Researcher: How does a small helical binder cover a greasy patch while also satisfying the charged residues around it? That is the problem posed by this site on Transfer Agent, from Hyphomicrobiales.

The target sequence is: MANKYRGEIDAKFDGRTYTLCLTLGALAELESAFEVDNLLDLTERFRQGSFRADDMIRILGAGLRGGGHCLSNDDVAEIRADGGITGIATCVSELLNATFASDEVIIPPQNAPESAPINQ

The starting 70-residue minibinder is: DEREERERRREELMELIRRAEEIVEELQERKEAAENKADDDDGREALMLQIQLQFAQAALKYFRALFDSA

Predicted complex (target, then binder):
Amino acid sequence: MANKYRGEIDAKFDGRTYTLCLTLGALAELESAFEVDNLLDLTERFRQGSFRADDMIRILGAGLRGGGHCLSNDDVAEIRADGGITGIATCVSELLNATFASDEVIIPPQNAPESAPINQ
Amino acid sequence: DEREERERRREELMELIRRAEEIVEELQERKEAAENKADDDDGREALMLQIQLQFAQAALKYFRALFDSA
């Protein structure tokens, strides 16, 4: 069952209900997949002119895996959502809203070897 | 030295914040323009821009939180 305090949402695909969550691991997966170091660089990559269906599949897949489901991006590409591509985009937007709308920030892994201490 | 490293980190965070603010502003303008189109995609372009905007806003919040704790 989805816990919105933890950034989870429920979505229904192919008649089944899935829990999605952009965990820290899911966010790290996205940064690795898009070969960027942080969310800003990811955003700049999308801004450059094309945010495509494949990009949404990667985000949706990361969220499904973060929610505990063992689905590959090839499996995710075969998902049929009510409303087609718009339905998938709405789901992604809701996932991001649940992940980032609170004052609490989910911190993805940094490129540094460990957390940056204030004095070190 | 530690002092110089801290100052570089703070300057890097300030630059990241500036870039994120610029991207947020640009995406907000593009989303608004897409919402005003009499286009046949029923707001699909605006929805895609909203997703991009959400990432930029998240990055901005993250960098501001790091800067405030630095």

Modeller: Every structure and binding outcome here is computed, and none is measured. The binder's second helix lays I51 and F55 against hydrophobic target residues, including F46, F51 and L96. Its first helix meets the target's L40 and the charged D41, E44 and R47. Each variant is compared with the working design, the best so far.

Researcher: Does A20→Y leave the target bound more firmly in the prediction?

Modeller: No, far less firmly, so alanine stays. On the first helix, A20 only grazes target L40. The variant has no reliable pose, but tyrosine may be too bulky there.

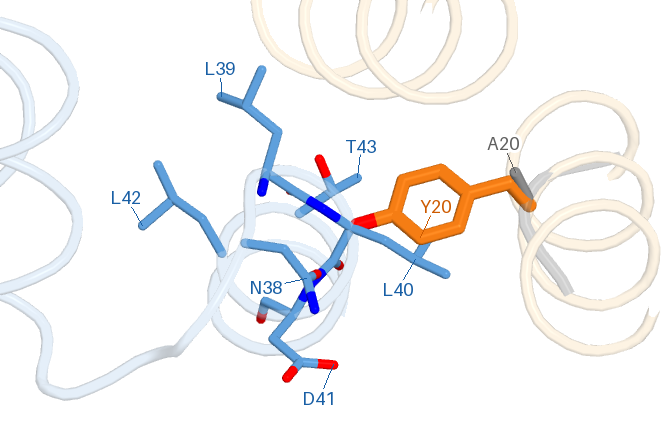
A20→Y is laid onto the earlier pose, with the old side chain gray, the new one orange and target residues N38 to T43 blue. The close-ups each come from a single predicted structure, whose polar contacts are dashed; only those that persist from model to model count as bonds in the text.

Researcher: Weaker or stronger: the binder with R19→L and R44→H?

Modeller: Predicted weaker, and both are dropped. On the first helix, R19 rests against target L40 and forms a salt bridge with D41, while R44 on the second hardly reaches target T86. Losing the bridge is a plausible cause, but the new pose is uncertain and neither edit is isolated.

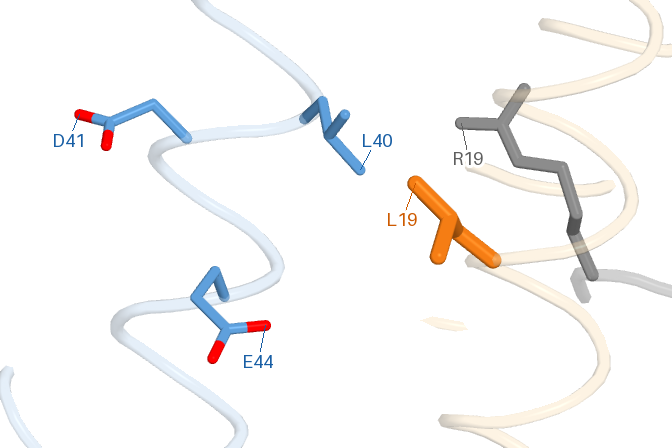
R19→L is shown with target L40, D41 and E44.

Researcher: Consider I23→L with A59→M. Do they raise, lower or preserve binding?

Modeller: They lower predicted binding sharply. First-helix I23 lies against target L40, E44 and R47, and second-helix A59 against target L39 and L40. Altered branching or added length could spoil that fit, though no dependable pose shows which.

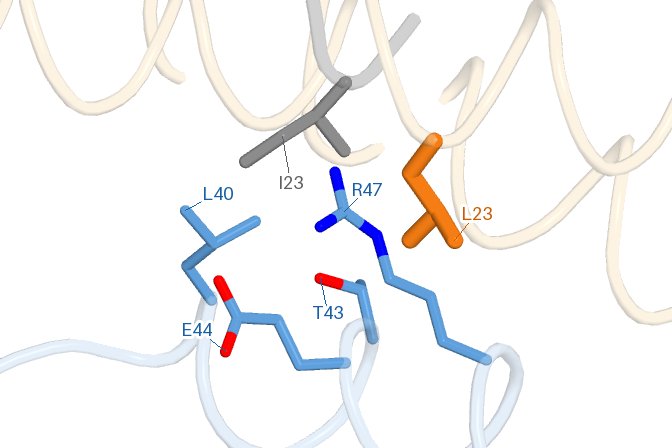
I23→L is shown with target L40, T43, E44 and R47.

Researcher: I'm curious whether L16→M gives a firmer predicted hold.

Modeller: No, about as firm, so leucine stays. This first-helix residue goes from brushing target L40 to packing against it, with no evident benefit.

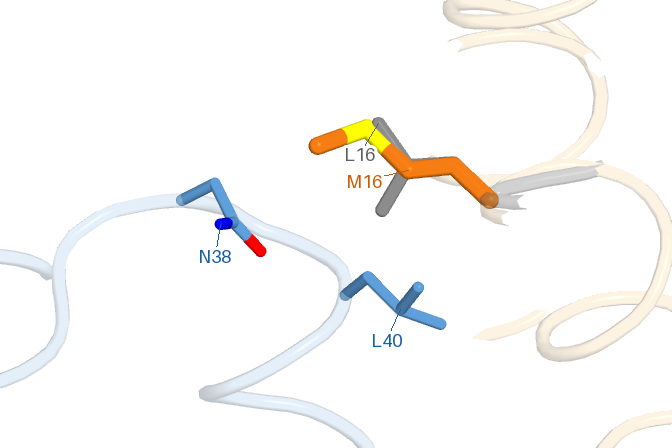
L16→M is shown near target N38 and L40, with the old binder laid onto the new pose.

Researcher: Is the binder weaker or stronger with A59→Y and F63→E?

Modeller: Much weaker in the prediction, with no trustworthy placement. Both original second-helix residues touch target L40, and A59 also meets target L39. Tyrosine may crowd that spot, while glutamate would put a charge against a greasy surface. Either could be responsible.

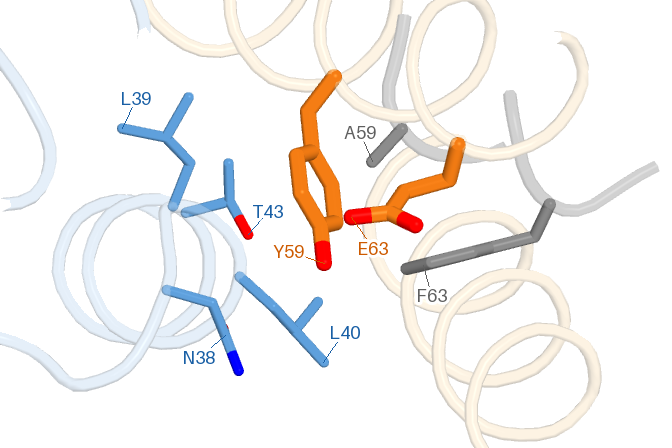
A59→Y and F63→E are shown with target N38, L39, L40 and T43.

Researcher: Take Q54→D with A56→G. Is binding raised, lowered or preserved?

Modeller: Predicted binding is lowered, and the pose becomes uncertain. On the second helix, Q54 hydrogen-bonds to target S93 and touches L96, while A56 rests on target T43 and bonds to it through the backbone. Aspartate lacks glutamine's reach and side-chain donor, and glycine tends to loosen helices, so both may contribute.

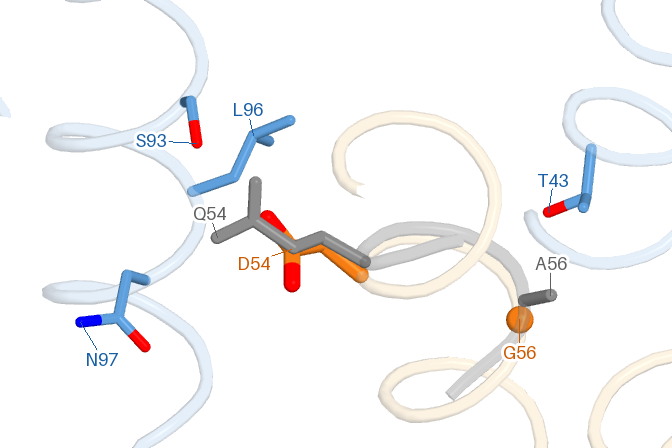
Q54→D and A56→G are shown with target T43, S93, L96 and N97.

Researcher: Would R30→E be expected to hold the target more firmly?

Modeller: Yes, more firmly in the prediction, and this becomes the working design. First-helix R30 barely meets target R47, a like charge, whereas glutamate forms a salt bridge with it. Turning possible repulsion into attraction probably explains the gain, even though binder Y62 loses contact with target Q110.

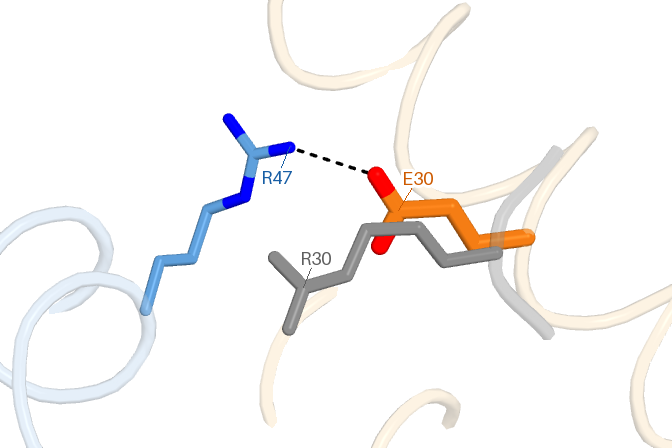
R30→E is shown with target R47.

Researcher: Weaker or stronger with F55→V?

Modeller: Predicted far weaker, so phenylalanine stays. From the second helix, F55 nestles among target L42, F46, I59, L96 and F100. The variant cannot be placed confidently, but short, beta-branched valine probably leaves that hollow underfilled.

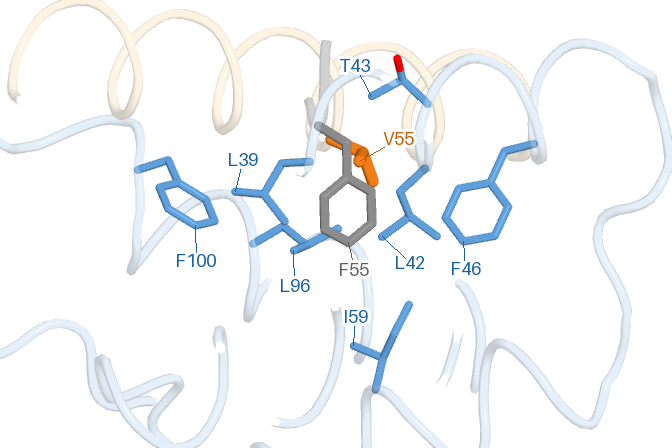
F55→V is shown with target residues including L42, F46, I59, L96 and F100.

Researcher: Consider M48→I with A58→I. What happens to binding?

Modeller: It is predicted to rise, and both second-helix edits join the working design. Position 48 keeps target F51 but gives up M56 and A89. Position 58, which touches only target F100 as alanine, now also reaches L96, T99 and I106. Binder Q57 and K61 gain packing against target F100, and K61 pairs with target D103, while binder A56 loses its packing on target T43. Filling space at 58 is a plausible explanation, but the edits are not separated.

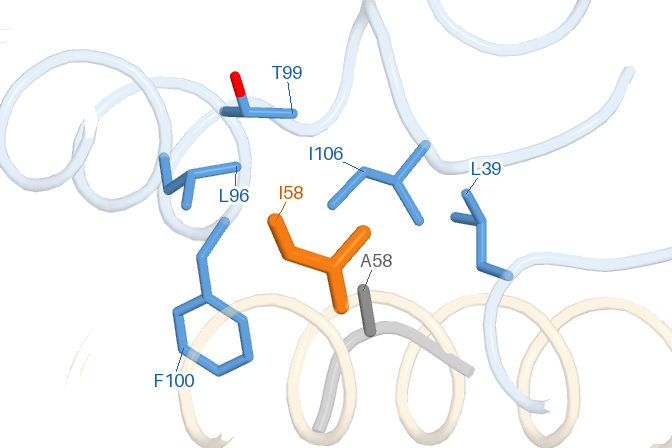
A58→I is shown with target L39, L96, T99, F100 and I106.

Researcher: Does E15→G make the modelled grip any firmer?

Modeller: No, about as firm, and it is not kept. Neither residue at this first-helix position touches the target steadily. A hydrogen bond appears between binder Q50 and target S93, without a clear effect.

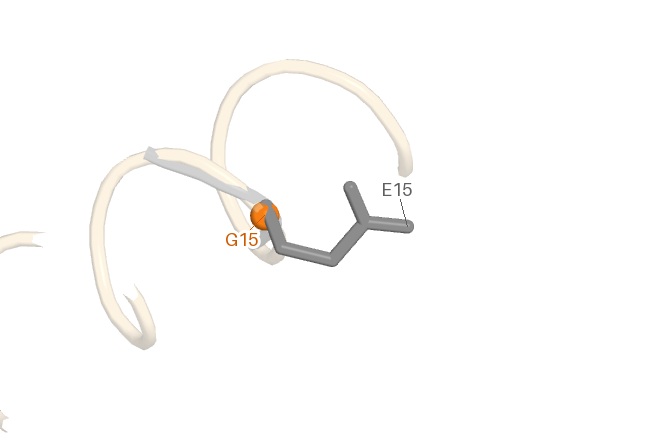
E15→G is shown, with no target residue close enough to draw.

Researcher: Weaker or stronger: the binder with I48→L?

Modeller: Neither, by prediction, so isoleucine stays. Both isomers lean on target F51, suggesting that branching matters little here. Binder Q52 also picks up contact with that ring.

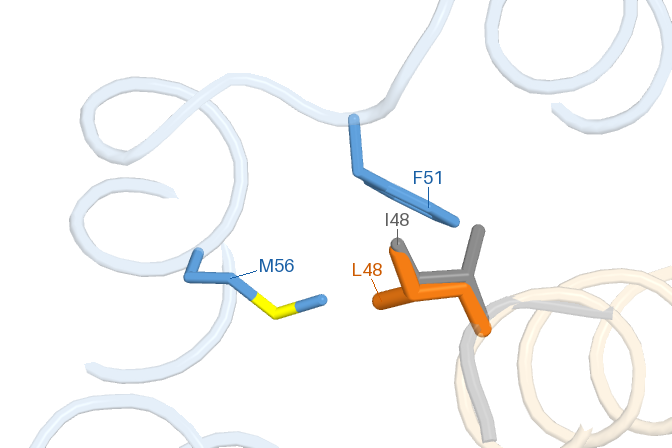
I48→L is shown with target F51 and M56.

Researcher: Does L66→S raise, lower or preserve binding?

Modeller: It roughly preserves predicted binding and is not carried forward. Late in the second helix, either side chain only skims target P108, so there seems little to lose. Binder Q52 gains a hydrogen bond to the backbone of target F46.

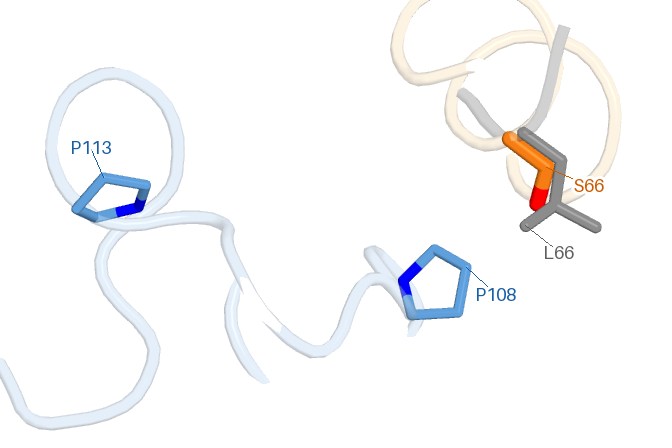
L66→S is shown with target P108 and P113.

Researcher: I wonder whether I51→S with I58→V gives a firmer predicted hold.

Modeller: No, a far weaker one, with no reliable pose. Binder I51 sits among target F51, M56, A89, V92, S93 and L96, and binder I58 covers the neighbouring patch around target F100. Small, polar serine probably gives up much of that burial, and valine may give up more. Both isoleucines stay.

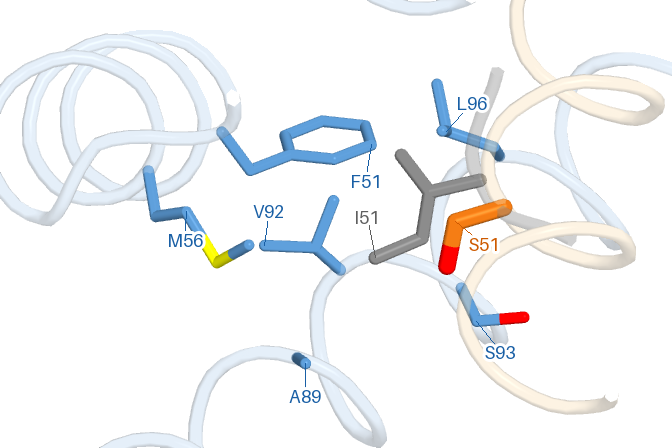
I51→S is shown with target F51, M56, A89, V92, S93 and L96.

Researcher: Weaker or stronger with A20→K and Q54→A?

Modeller: Predicted much weaker, and the placement is unresolved. In the working design, A20 packs against target L40, where lysine may not fit. Alanine at 54 cannot make glutamine's hydrogen bonds to target S93. Both readings agree with the earlier variants at these positions, but neither is isolated.

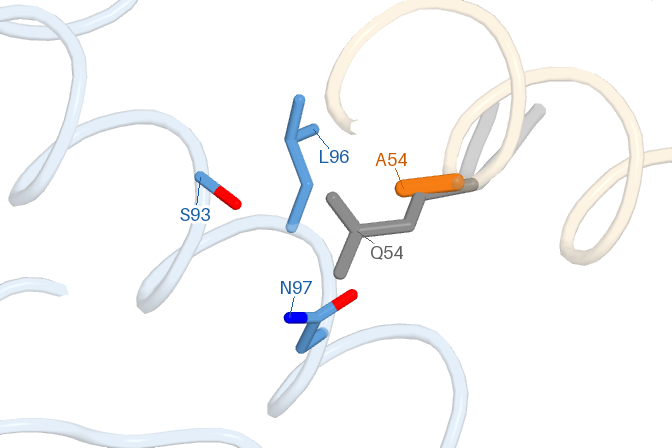
Q54→A is shown with target S93, L96 and N97.

Researcher: Consider Y62→R. Does it raise, lower or preserve binding?

Modeller: It raises predicted binding and enters the working design. Second-helix Y62 rests on target I106. Arginine keeps that contact, adds target L39 and forms a salt bridge with target E31. Its hydrocarbon stem and charged tip appear to suit this boundary between greasy and acidic surface. Elsewhere, binder Q50 bonds to target S93, and binder F55 and A56 gain packing on target L30 and T43, respectively.

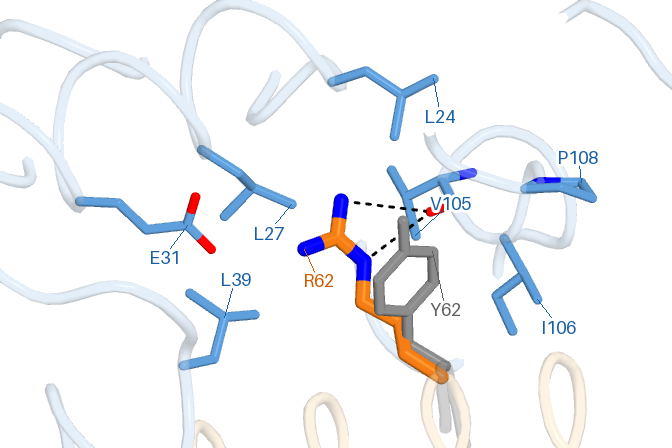
Y62→R is shown with target residues including E31, L39 and I106.

Researcher: Do Q52→F and F55→L leave the target bound more firmly in the prediction?

Modeller: No, about as firmly, so neither is kept. On the second helix, position 52 retains target F46 and R47 and adds F51. Leucine at 55 retains target F46 and L96 but loses L30, L42 and I59. Binder I51 and A56 lose packing on target M56 and T43, and binder K61 loses its bridge to target D103. The new ring may offset these losses, or leucine may simply suffice where valine does not.

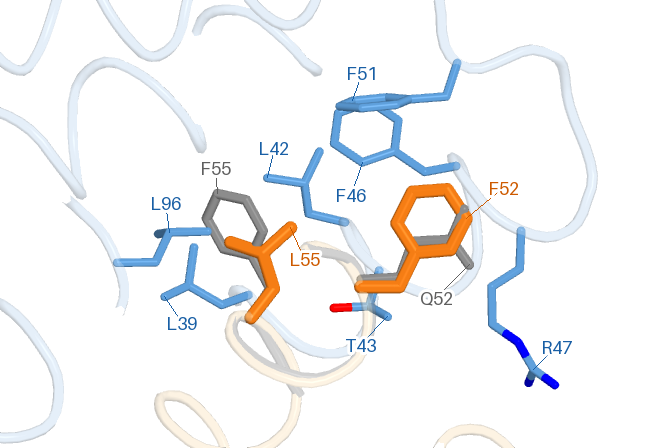
Q52→F and F55→L are shown with target residues including L42, F46, R47, F51 and L96.

Researcher: Weaker or stronger with F67→Y?

Modeller: Neither, as modelled, and phenylalanine stays. Near the end of the second helix, neither ring makes lasting contact with the target.

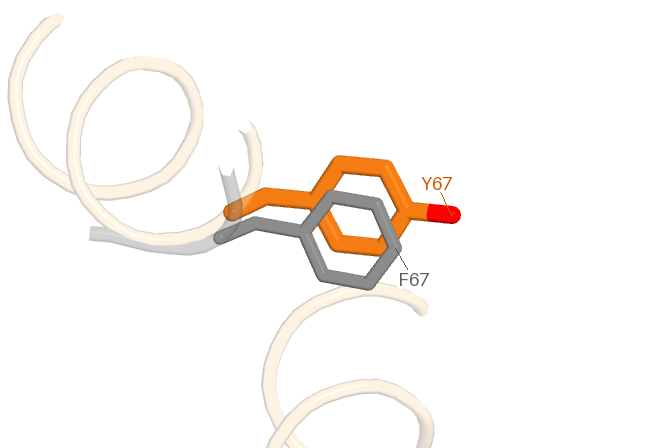
F67→Y is shown, with no target residue near enough to draw.

Researcher: Which design comes out best overall?

Modeller: The one carrying R30→E, M48→I, A58→I and Y62→R. It is predicted to bind far better than the start, with a confidently modelled interface.

Its sequence is: DEREERERRREELMELIRRAEEIVEELQEEKEAAENKADDDDGREALILQIQLQFAQIALKRFRALFDSA

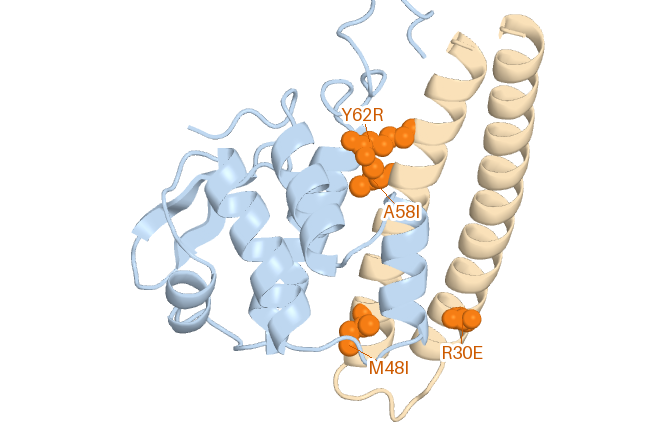
The final complex is shown with the target pale blue, the binder pale orange and the side chains that differ from the start as orange spheres.

Researcher: So what does this target want from a binder?

Modeller: The predictions favor a hydrophobic centre on the second helix, with isoleucine at 51 and 58 and phenylalanine at 55 gathered around target L96. Leucine at 55 is tolerated alongside phenylalanine at 52, and either isoleucine or leucine serves at 48. Glutamine at 54 supplies hydrogen bonds to target S93.

Around that centre they favor complementary charges: binder R19 facing target D41 and E44, binder E26 and E30 facing target R47, binder K61 facing target D103, and binder R62 facing target E31.

They argue against short side chains at 51 and 55, and against bulk at 20 and 59, where alanines sit close to target L40, although the evidence for 51 and 59 comes from paired edits. The substitutions at peripheral positions 15, 16, 66 and 67 make little predicted difference.